Nanobody mutants against a bacterial peroxiredoxin

The target was a bacterial peroxiredoxin, or one domain of it: MRKKKIIDGNKVSLQGIIVPADWDHKGNVVAYTLSTFDEKEYRIDPESENPSVVKFIGEKVFINGILIKKEHKSYLFVDTIWSF

The starting nanobody, numbered sequentially along the chain rather than by an antibody scheme: QVQLVESGGGSVQAGGSLRLSCAASGSTISSYPMGWFRQAPGKEREGVAALLSSGGATYYANSVKGRFTVSLDNAKNTVYLQMNSLKPEDTALYYCAAAAAWYGSFRNDDDWDYWGQGTQVTVSA

Computed backbone of the complex, before any changes:
């Protein structure tokens, strides 16, 4: 069992679908968004390292995480992710 | 390494309540994602409720939201499922499970590393 880092921010529980958000010049996905069922979008913090959202692309997921602000932008730092 | 034993099942009339217990040994269960699953005769096993983070975040299947509550008693190393307003369609064998990772799928039994033997819940009309 891996210990979790404590991140200061607003804790959230969200449901939605993980979708690609940005691509590099070769067409590789370099950023992801949680598109919630109530039609909101949350950019995934690129520093979310446990767990990665990549294997959940296109799946319905339940996410617990923390909304954090970096350089005047809001990001979702993923704590847990479970498809259902 | 973790052993899970469910209890608290039984027969109840529709509208009644039951509390299931999942006692754990071999490790402290607050360190694991913990889930409740159920399987009715002739149906696939389904996820019902879970504690999915060290901060106590919960998940509930739509069919049980507002009626079922999952909770943890750290002192007893035990997870509970409080089931209120029970319906005949809640009749099933209920399982407790624990996962070794912070991610997975409720539809993939292999993502859940430890399972109890189950406890029967029967709800009569």
């Amino acid at each position: 069992m891996r210990k979790k880092k404590i991140i200061d921010g607003n804790k959230v529980s969200l449901q939605g679908i993980i979708v690609p958000a940005d691509w590099d010049h070769k067409g590789n996905v370099v950023a992801y968004t949680l598109s919630t069922f109530d039609e909101k979008e949350y950019r995934i913090d690129p520093e979310s390292e446990n767990p990665s959202v990549v294997k959940f692309i296109g799946e319905k997921v339940f996410i617990n995480g923390i909304l954090i602000k970096k350089e005047h932008k809001s990001y979702l730092f993923v704590d847990t992710i479970w498809s259902f | 390494q973790v052993q899970l034993v469910e209890s608290g099942g039984g027969s109840v009339q529709a509208g009644g309540s039951l509390r299931l217990s999942c006692a754990a040994s071999g490790s402290t269960i607050s360190s694991y994602p913990m889930g409740w699953f159920r399987q009715a005769p002739g149906k696939e096993r389904e996820g019902v409720a879970a504690l999915l983070s060290s901060g106590g975040a919960t998940y509930y299947a739509n069919s049980v939201k507002g009626r079922f509550t999952v909770s943890l008693d750290n002192a007893k190393n035990t997870v509970y499922l409080q089931m209120n307003s029970l319906k005949p369609e809640d009749t099933a064998l209920y399982y407790c499970a624990a996962a070794a990772a912070w991610y997975g799928s409720f539809r993939n039994d292999d993502d859940w590393d430890y399972w109890g033997q189950g406890t029967q819940v029967t709800v009569s009309a």

None of these binders was made or tested, so all structures and binding effects are computed predictions.

1. When it came to P33→G/G104→N, predicted binding got far worse, and we kept the starting design. The binder's P33, in CDR1, had rested against target W82, while G104, in CDR3, had made backbone hydrogen bonds to target I81 and S83. The mutant could not be placed reliably. Losing the proline ring or crowding that close backbone pairing could each have been responsible.

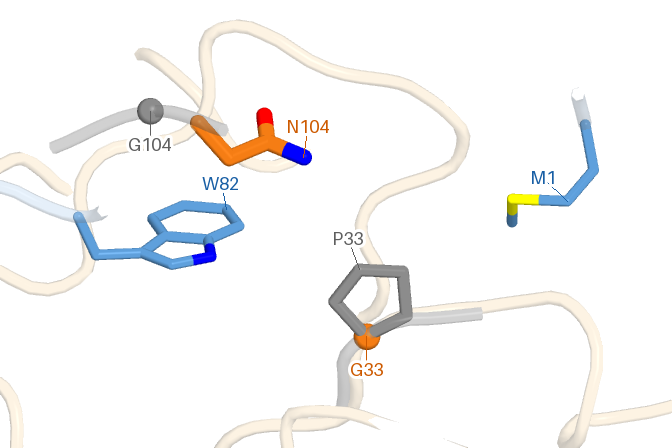
P33→G/G104→N laid onto the earlier pose near target M1 and W82, with old side chains gray, new ones orange and target residues blue. The close-ups each come from a single predicted structure, whose polar contacts are dashed; the text follows the consensus of the predictions, so the two can differ.

2. The predicted consequence of L52→N/W112→D was greatly weakened binding. L52, in CDR2, had lain against the target's F62 and W82, and W112, in CDR3, had also touched W82. Both mutations put polar groups where hydrophobic ones had met aromatic rings, which may be why no convincing complex emerged. We stayed with the start.

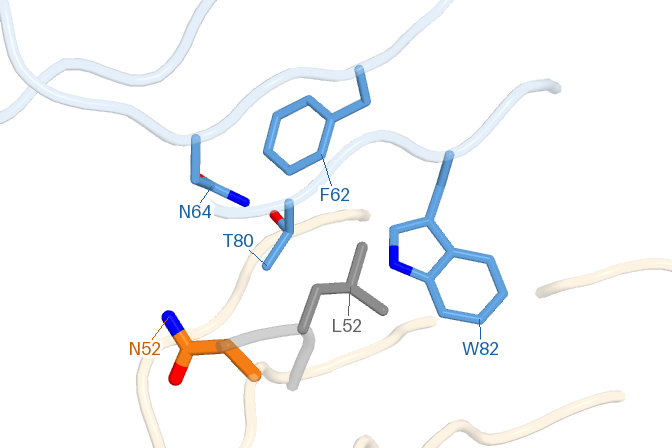
L52→N laid onto the earlier pose, with target F62, N64, T80 and W82.

3. For Y59→I/S105→P, computed affinity was far lower than for the running best, and the mutant was dropped. In CDR2, Y59 had contacted target F62 and F84; in CDR3, S105 had hydrogen-bonded to target S83. Isoleucine lacks the aromatic ring, and proline removes the hydroxyl and constrains the backbone. With no dependable pose and both mutations present, we could not say which mattered.

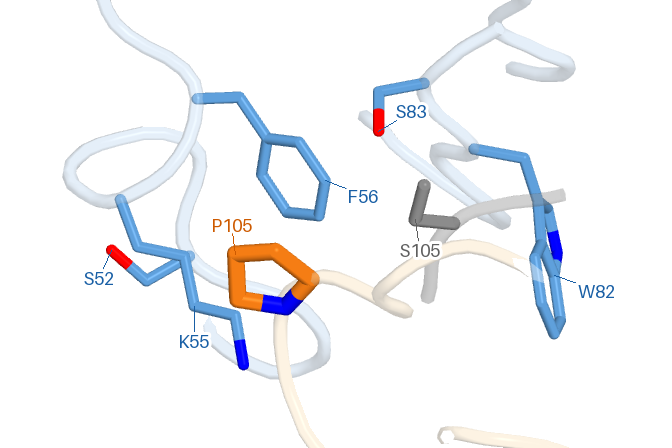
S105→P laid onto the earlier pose, with target S52, K55, F56, W82 and S83.

4. S31→T was predicted to be about neutral for binding and was not kept. This CDR1 serine had only grazed target M1, and threonine made no lasting contact. Meanwhile, the binder's A57 replaced Y59 against target F62. A conservative swap at the rim apparently had little to offer or disturb.

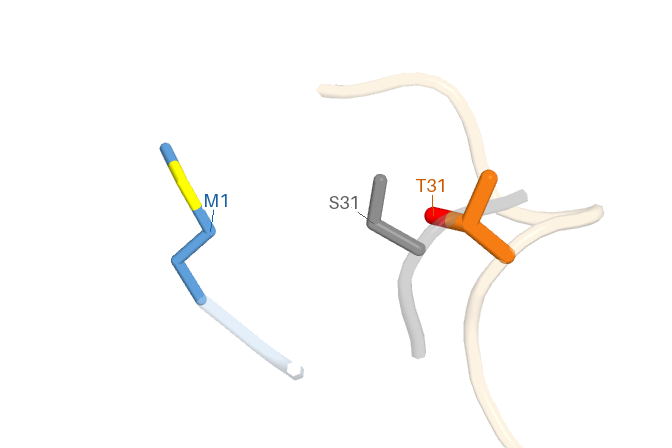
S31→T beside target M1.

5. Once A101→R was in place, the binder was predicted to hold the target more tightly, and this mutant became the running best. Yet at this CDR3 position, arginine merely brushed target W82, just as alanine had. The contacts did not explain the gain.

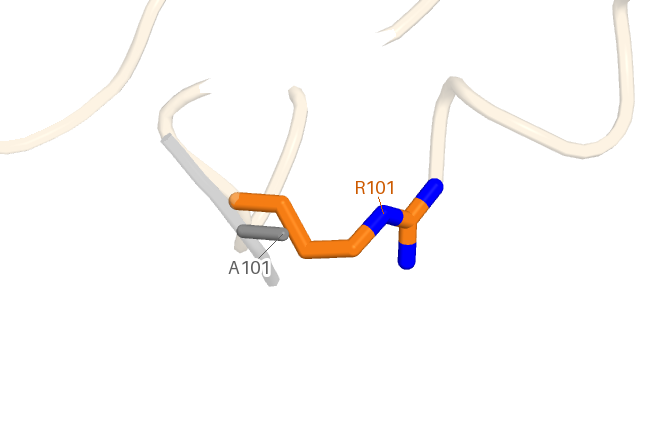
A101→R, with no target residue close enough to be drawn.

6. Relative to the running best, F106→K made the predicted interaction much weaker, so phenylalanine stayed. This CDR3 residue had nestled against target W82 and F84 while its backbone hydrogen-bonded to S83. With lysine, the binder found no reliable placement. A flexible, charged chain was presumably a poor substitute for a flat ring among aromatic neighbours.

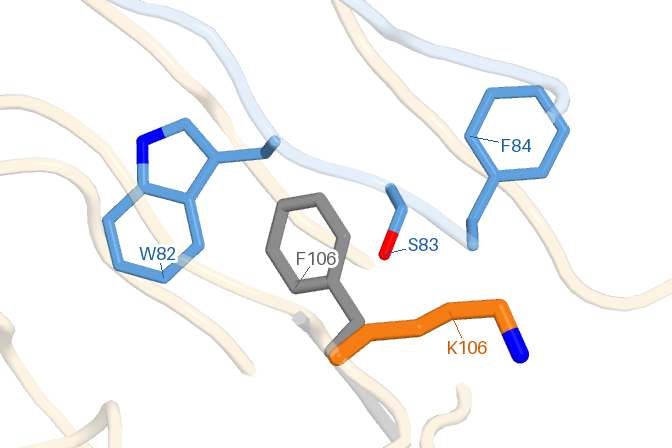
F106→K with target W82, S83 and F84.

7. Now, with L52→V/Y103→E, predicted binding got far better, and both mutations joined A101→R in the running best. The shorter valine kept contact with target F62 but let go of W82. In CDR3, Y103 had lain against target S52, F56 and I81; glutamate instead met P51, K55 and F56, forming a salt bridge with K55. The binder's Y32 also gained contact with target T80, and F106 with target S83. The charge pair was an attractive explanation, but neither mutation was tried alone.

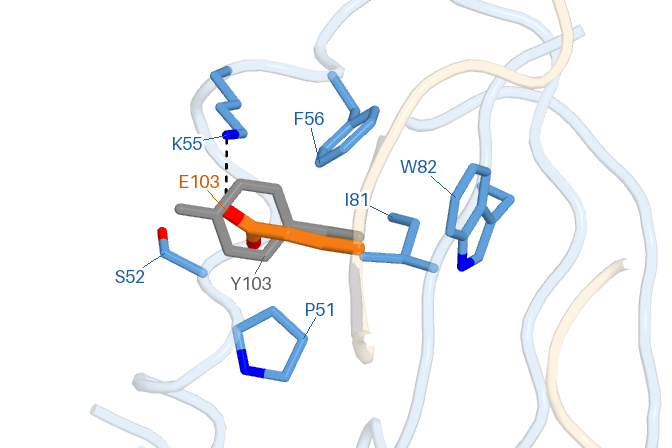
Y103→E with target P51, S52, K55, F56, I81 and W82.

8. The modelled consequence of W102→L/G104→I was severely weakened binding, and we discarded the pair. In CDR3, W102 had covered target R2, P51 and T80, with a backbone hydrogen bond to I81. G104 had paired with the backbone of target I81 and S83. No trustworthy pose remained. As in the first mutant, a side chain at 104 may have obstructed the pairing, though again a second mutation clouded the inference.

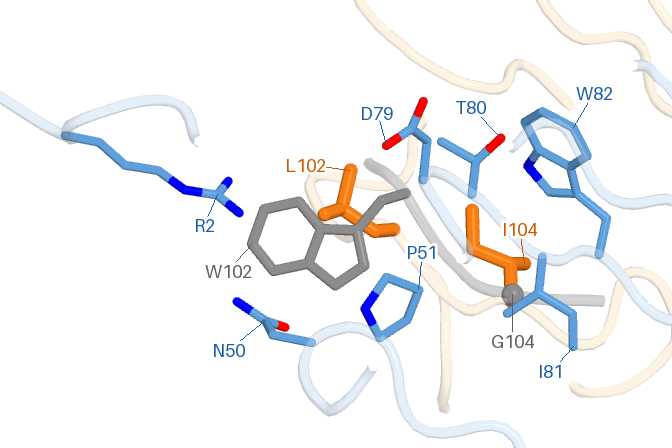
W102→L/G104→I laid onto the earlier pose, with target R2, N50, P51, D79, T80, I81 and W82.

9. For T58→Y/W102→K, predicted affinity was higher, and both mutations were carried into the running best. Position 58, in CDR2, only skimmed target F84 before and after. K102 gave up tryptophan's contact with target R2, kept P51, T80 and the backbone bond to I81, and added a salt bridge to D79. Lysine plausibly suited this spot by combining a nonpolar stem with a charged tip, although a contribution from Y58 could not be excluded. Tryptophan was evidently dispensable here, which cast more suspicion on G104→I in the previous mutant.

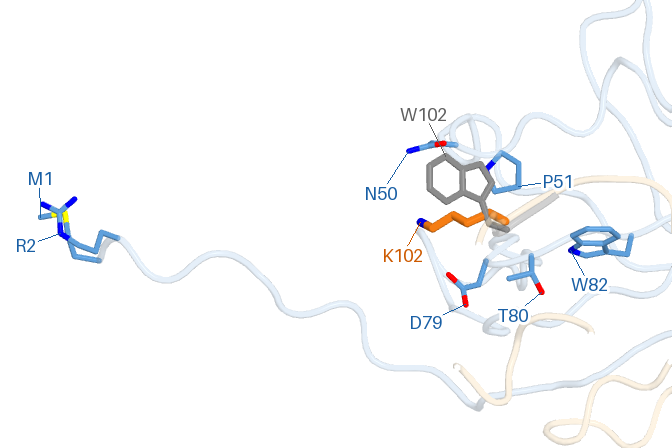
W102→K with target M1, R2, N50, P51, D79, T80 and W82.

10. F106→G was predicted to be highly detrimental to binding and was rejected. By now the phenylalanine touched target F62, W82, S83 and F84; glycine retained only the backbone bond to S83. The binder's A50 and V52 picked up target F84, and S53 hydrogen-bonded to target S13, while A57 lost target F62. These rearrangements apparently could not make up for the missing ring.

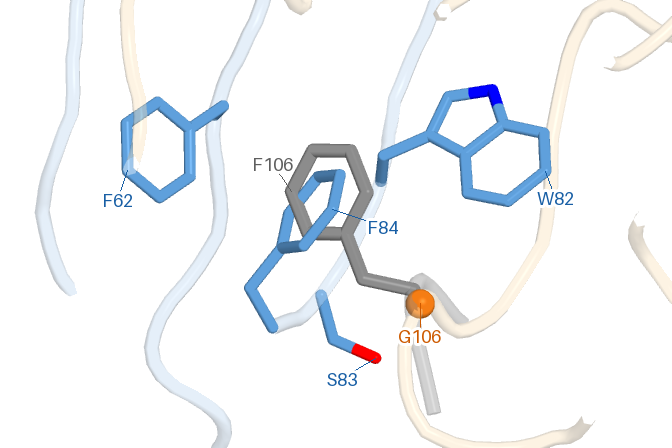
F106→G with target F62, W82, S83 and F84.

11. Once G55→R was introduced, the modelled binder held the target far more loosely, so glycine remained. This CDR2 residue had been in slight contact with target S13, F62 and N64, whereas arginine grazed K11 and S13. Farther off, the binder lost the K102 bridge to target D79, Y32's contact with T80 and F106's with F62. Perhaps the loop needed glycine's flexibility, or the positive charge sat badly near target K11.

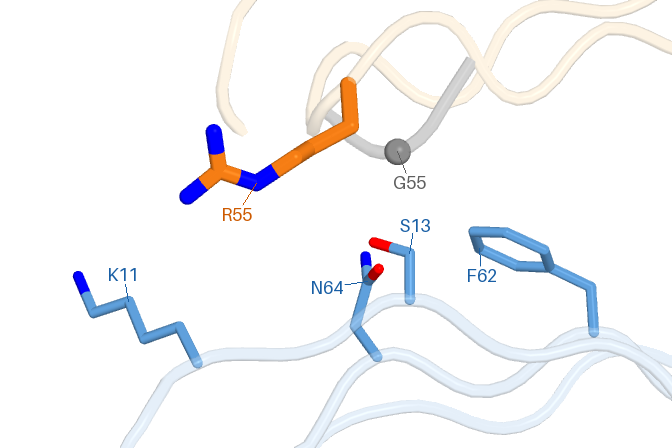
G55→R with target K11, S13, F62 and N64.

12. Relative to the running best, D111→T made the predicted interaction weaker, and we kept aspartate. Either residue at this CDR3 position lay against target W82. The binder's W112 gained contact with W82 too, while F106 lost its packing against target S83. Aspartate may have helped set the loop's shape, but the contacts gave no clear reason.

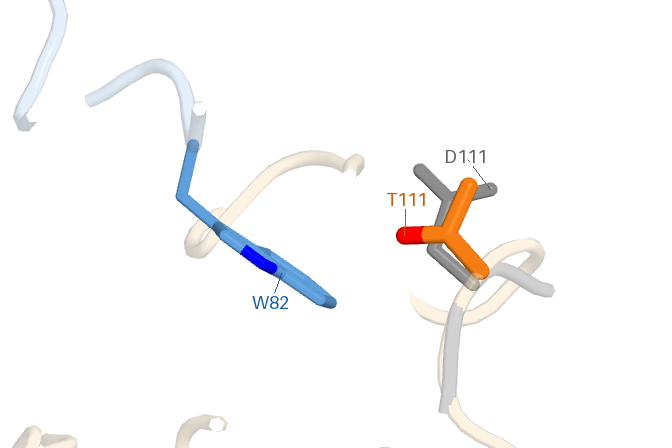
D111→T beside target W82.

13. When it came to P33→L, predicted binding got worse, and the running best stood. Leucine still touched target W82, which also gained a hydrogen bond from the backbone of binder R101 and contact with W112. However, Y32 came away from target T80, K102 lost its bridge to D79, and F106 lost packing against S83. The bulkier, less rigid residue seemed to shift the fit, favouring W82 at the expense of its neighbours.

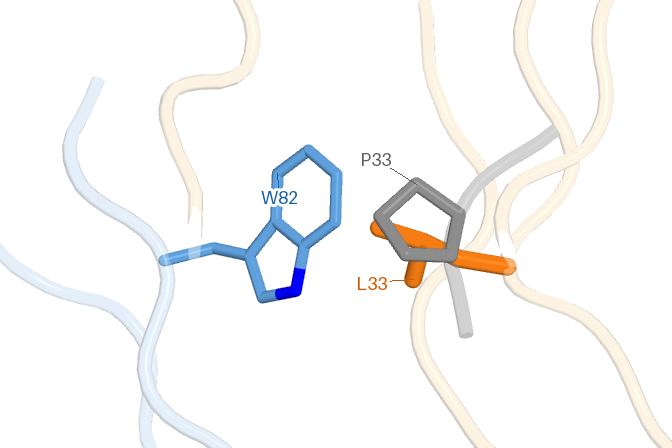
P33→L beside target W82.

14. The computed consequence of F106→W was much weaker binding, and it too was set aside. Tryptophan still reached target F62, W82 and F84 and kept the backbone bond to S83, though it no longer packed there. Next door, the binder's R107 lost its hydrogen bond to the backbone of target F84. Being aromatic was apparently not enough; the larger ring may have nudged the loop out of position.

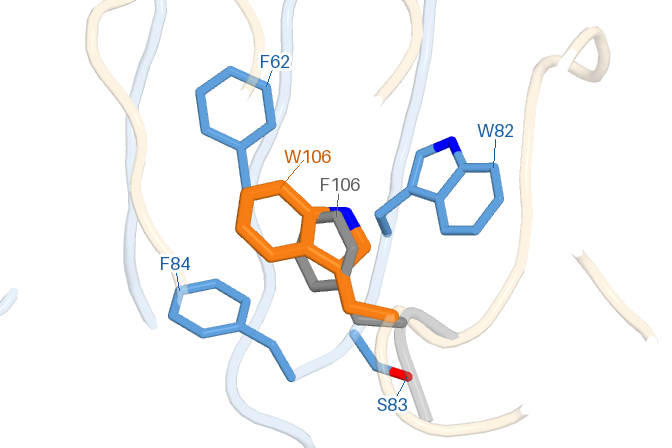
F106→W with target F62, W82, S83 and F84.

15. For S105→K/F106→L, predicted affinity was lower, and neither mutation was kept. Position 105 had only glancing contact with target W82 and S83 either way. Leucine preserved contact with W82 and F84 and the backbone bond to S83, but lost packing against F62 and S83. The binder's R107 disengaged from target F84, while E103 gained I81. The drop was milder than for other replacements at 106, suggesting that leucine partly filled the space, although S105→K complicated the comparison.

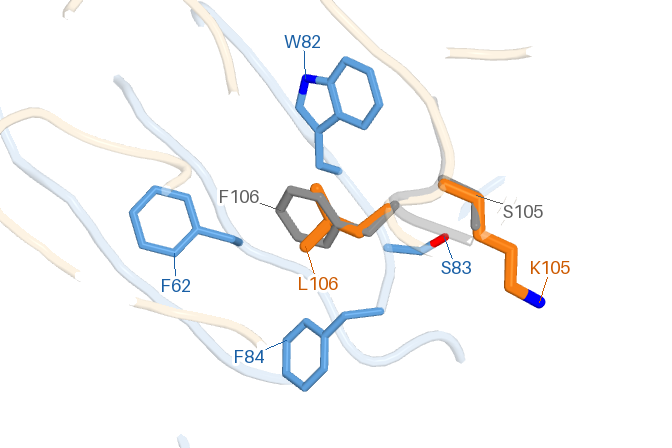
S105→K/F106→L with target F62, W82, S83 and F84.

16. F106→V was expected to be strongly detrimental to binding, and the running best was unchanged. Valine kept the backbone bond to target S83 but packed only against F84, and the binder's Y32 lost target T80. The short, branched side chain was hydrophobic, yet seemingly could not span the distance to target F62 and W82.

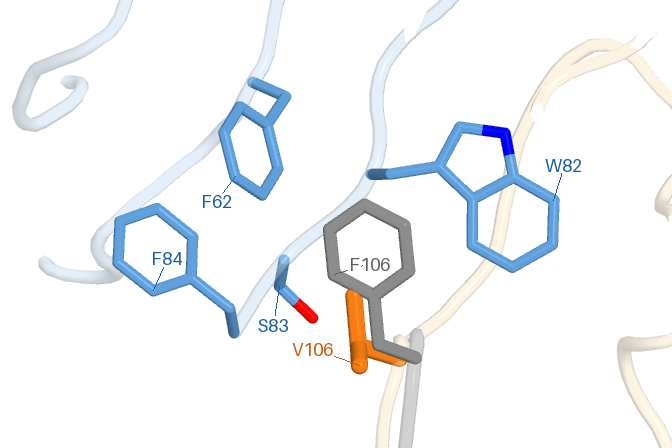
F106→V with target F62, W82, S83 and F84.

17. Once V52→L/D111→N was in place, the binder was predicted to bind far more loosely, and the pair was dropped. Leucine kept target F62 and regained W82, which asparagine touched as aspartate had. The binder's Y59 gained target F62, W112 gained W82, and S105 hydrogen-bonded to S83. But Y32 and K102 both left target T80, and F106 left F62. Leucine may have crowded F106, although the earlier result with D111→T made the loss of aspartate a suspect too.

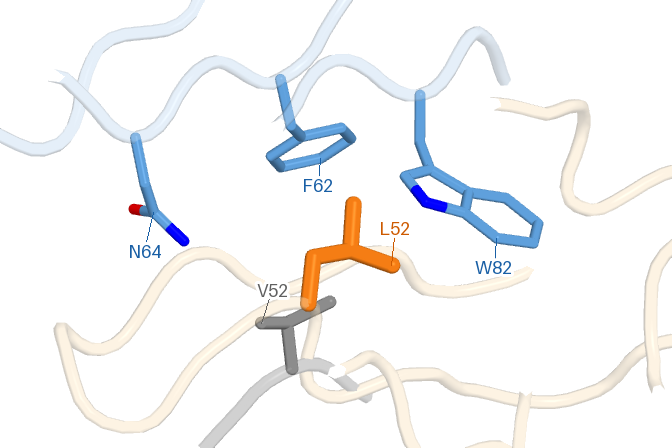
V52→L with target F62, N64 and W82.

The best design overall was therefore the ninth mutant, carrying L52→V/T58→Y/A101→R/W102→K/Y103→E. It had a confidently modelled interface and was predicted to bind far better than the start.

Its sequence: QVQLVESGGGSVQAGGSLRLSCAASGSTISSYPMGWFRQAPGKEREGVAALVSSGGAYYYANSVKGRFTVSLDNAKNTVYLQMNSLKPEDTALYYCAAAARKEGSFRNDDDWDYWGQGTQVTVSA

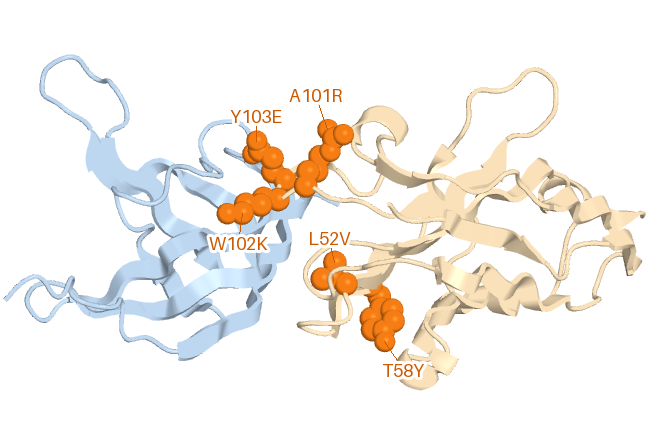
The whole final complex, with the target pale blue, the binder pale orange and the side chains that differ from the start as orange spheres.

So what did this target want? The predictions favoured a CDR3 running along the target's last strand, with binder positions 102, 104 and 106 making backbone hydrogen bonds to target I81 and S83. Glycine looked safest at 104, though it was never changed alone. Position 106 called for phenylalanine, fitted against target F62, W82 and F84; smaller, larger and charged replacements all fared worse. Around it, the binder's P33, A99, R101 and D111 met target W82, V52 and A57 met F62, Y59 and R107 met F84, and Y32 met T80.

At the edge, the predictions favoured charged side chains with some nonpolar length: lysine at 102 by target D79, and glutamate at 103 against target P51 and F56. Each arrived with a partner mutation, and the glutamate's bridge to target K55 did not persist in the final model. Arginine at 101 helped for reasons that stayed unclear. The predictions argued against leucine at 33, arginine at 55 and giving up aspartate at 111, and against adding contacts to target W82 at the cost of the fit along the rest of the strand.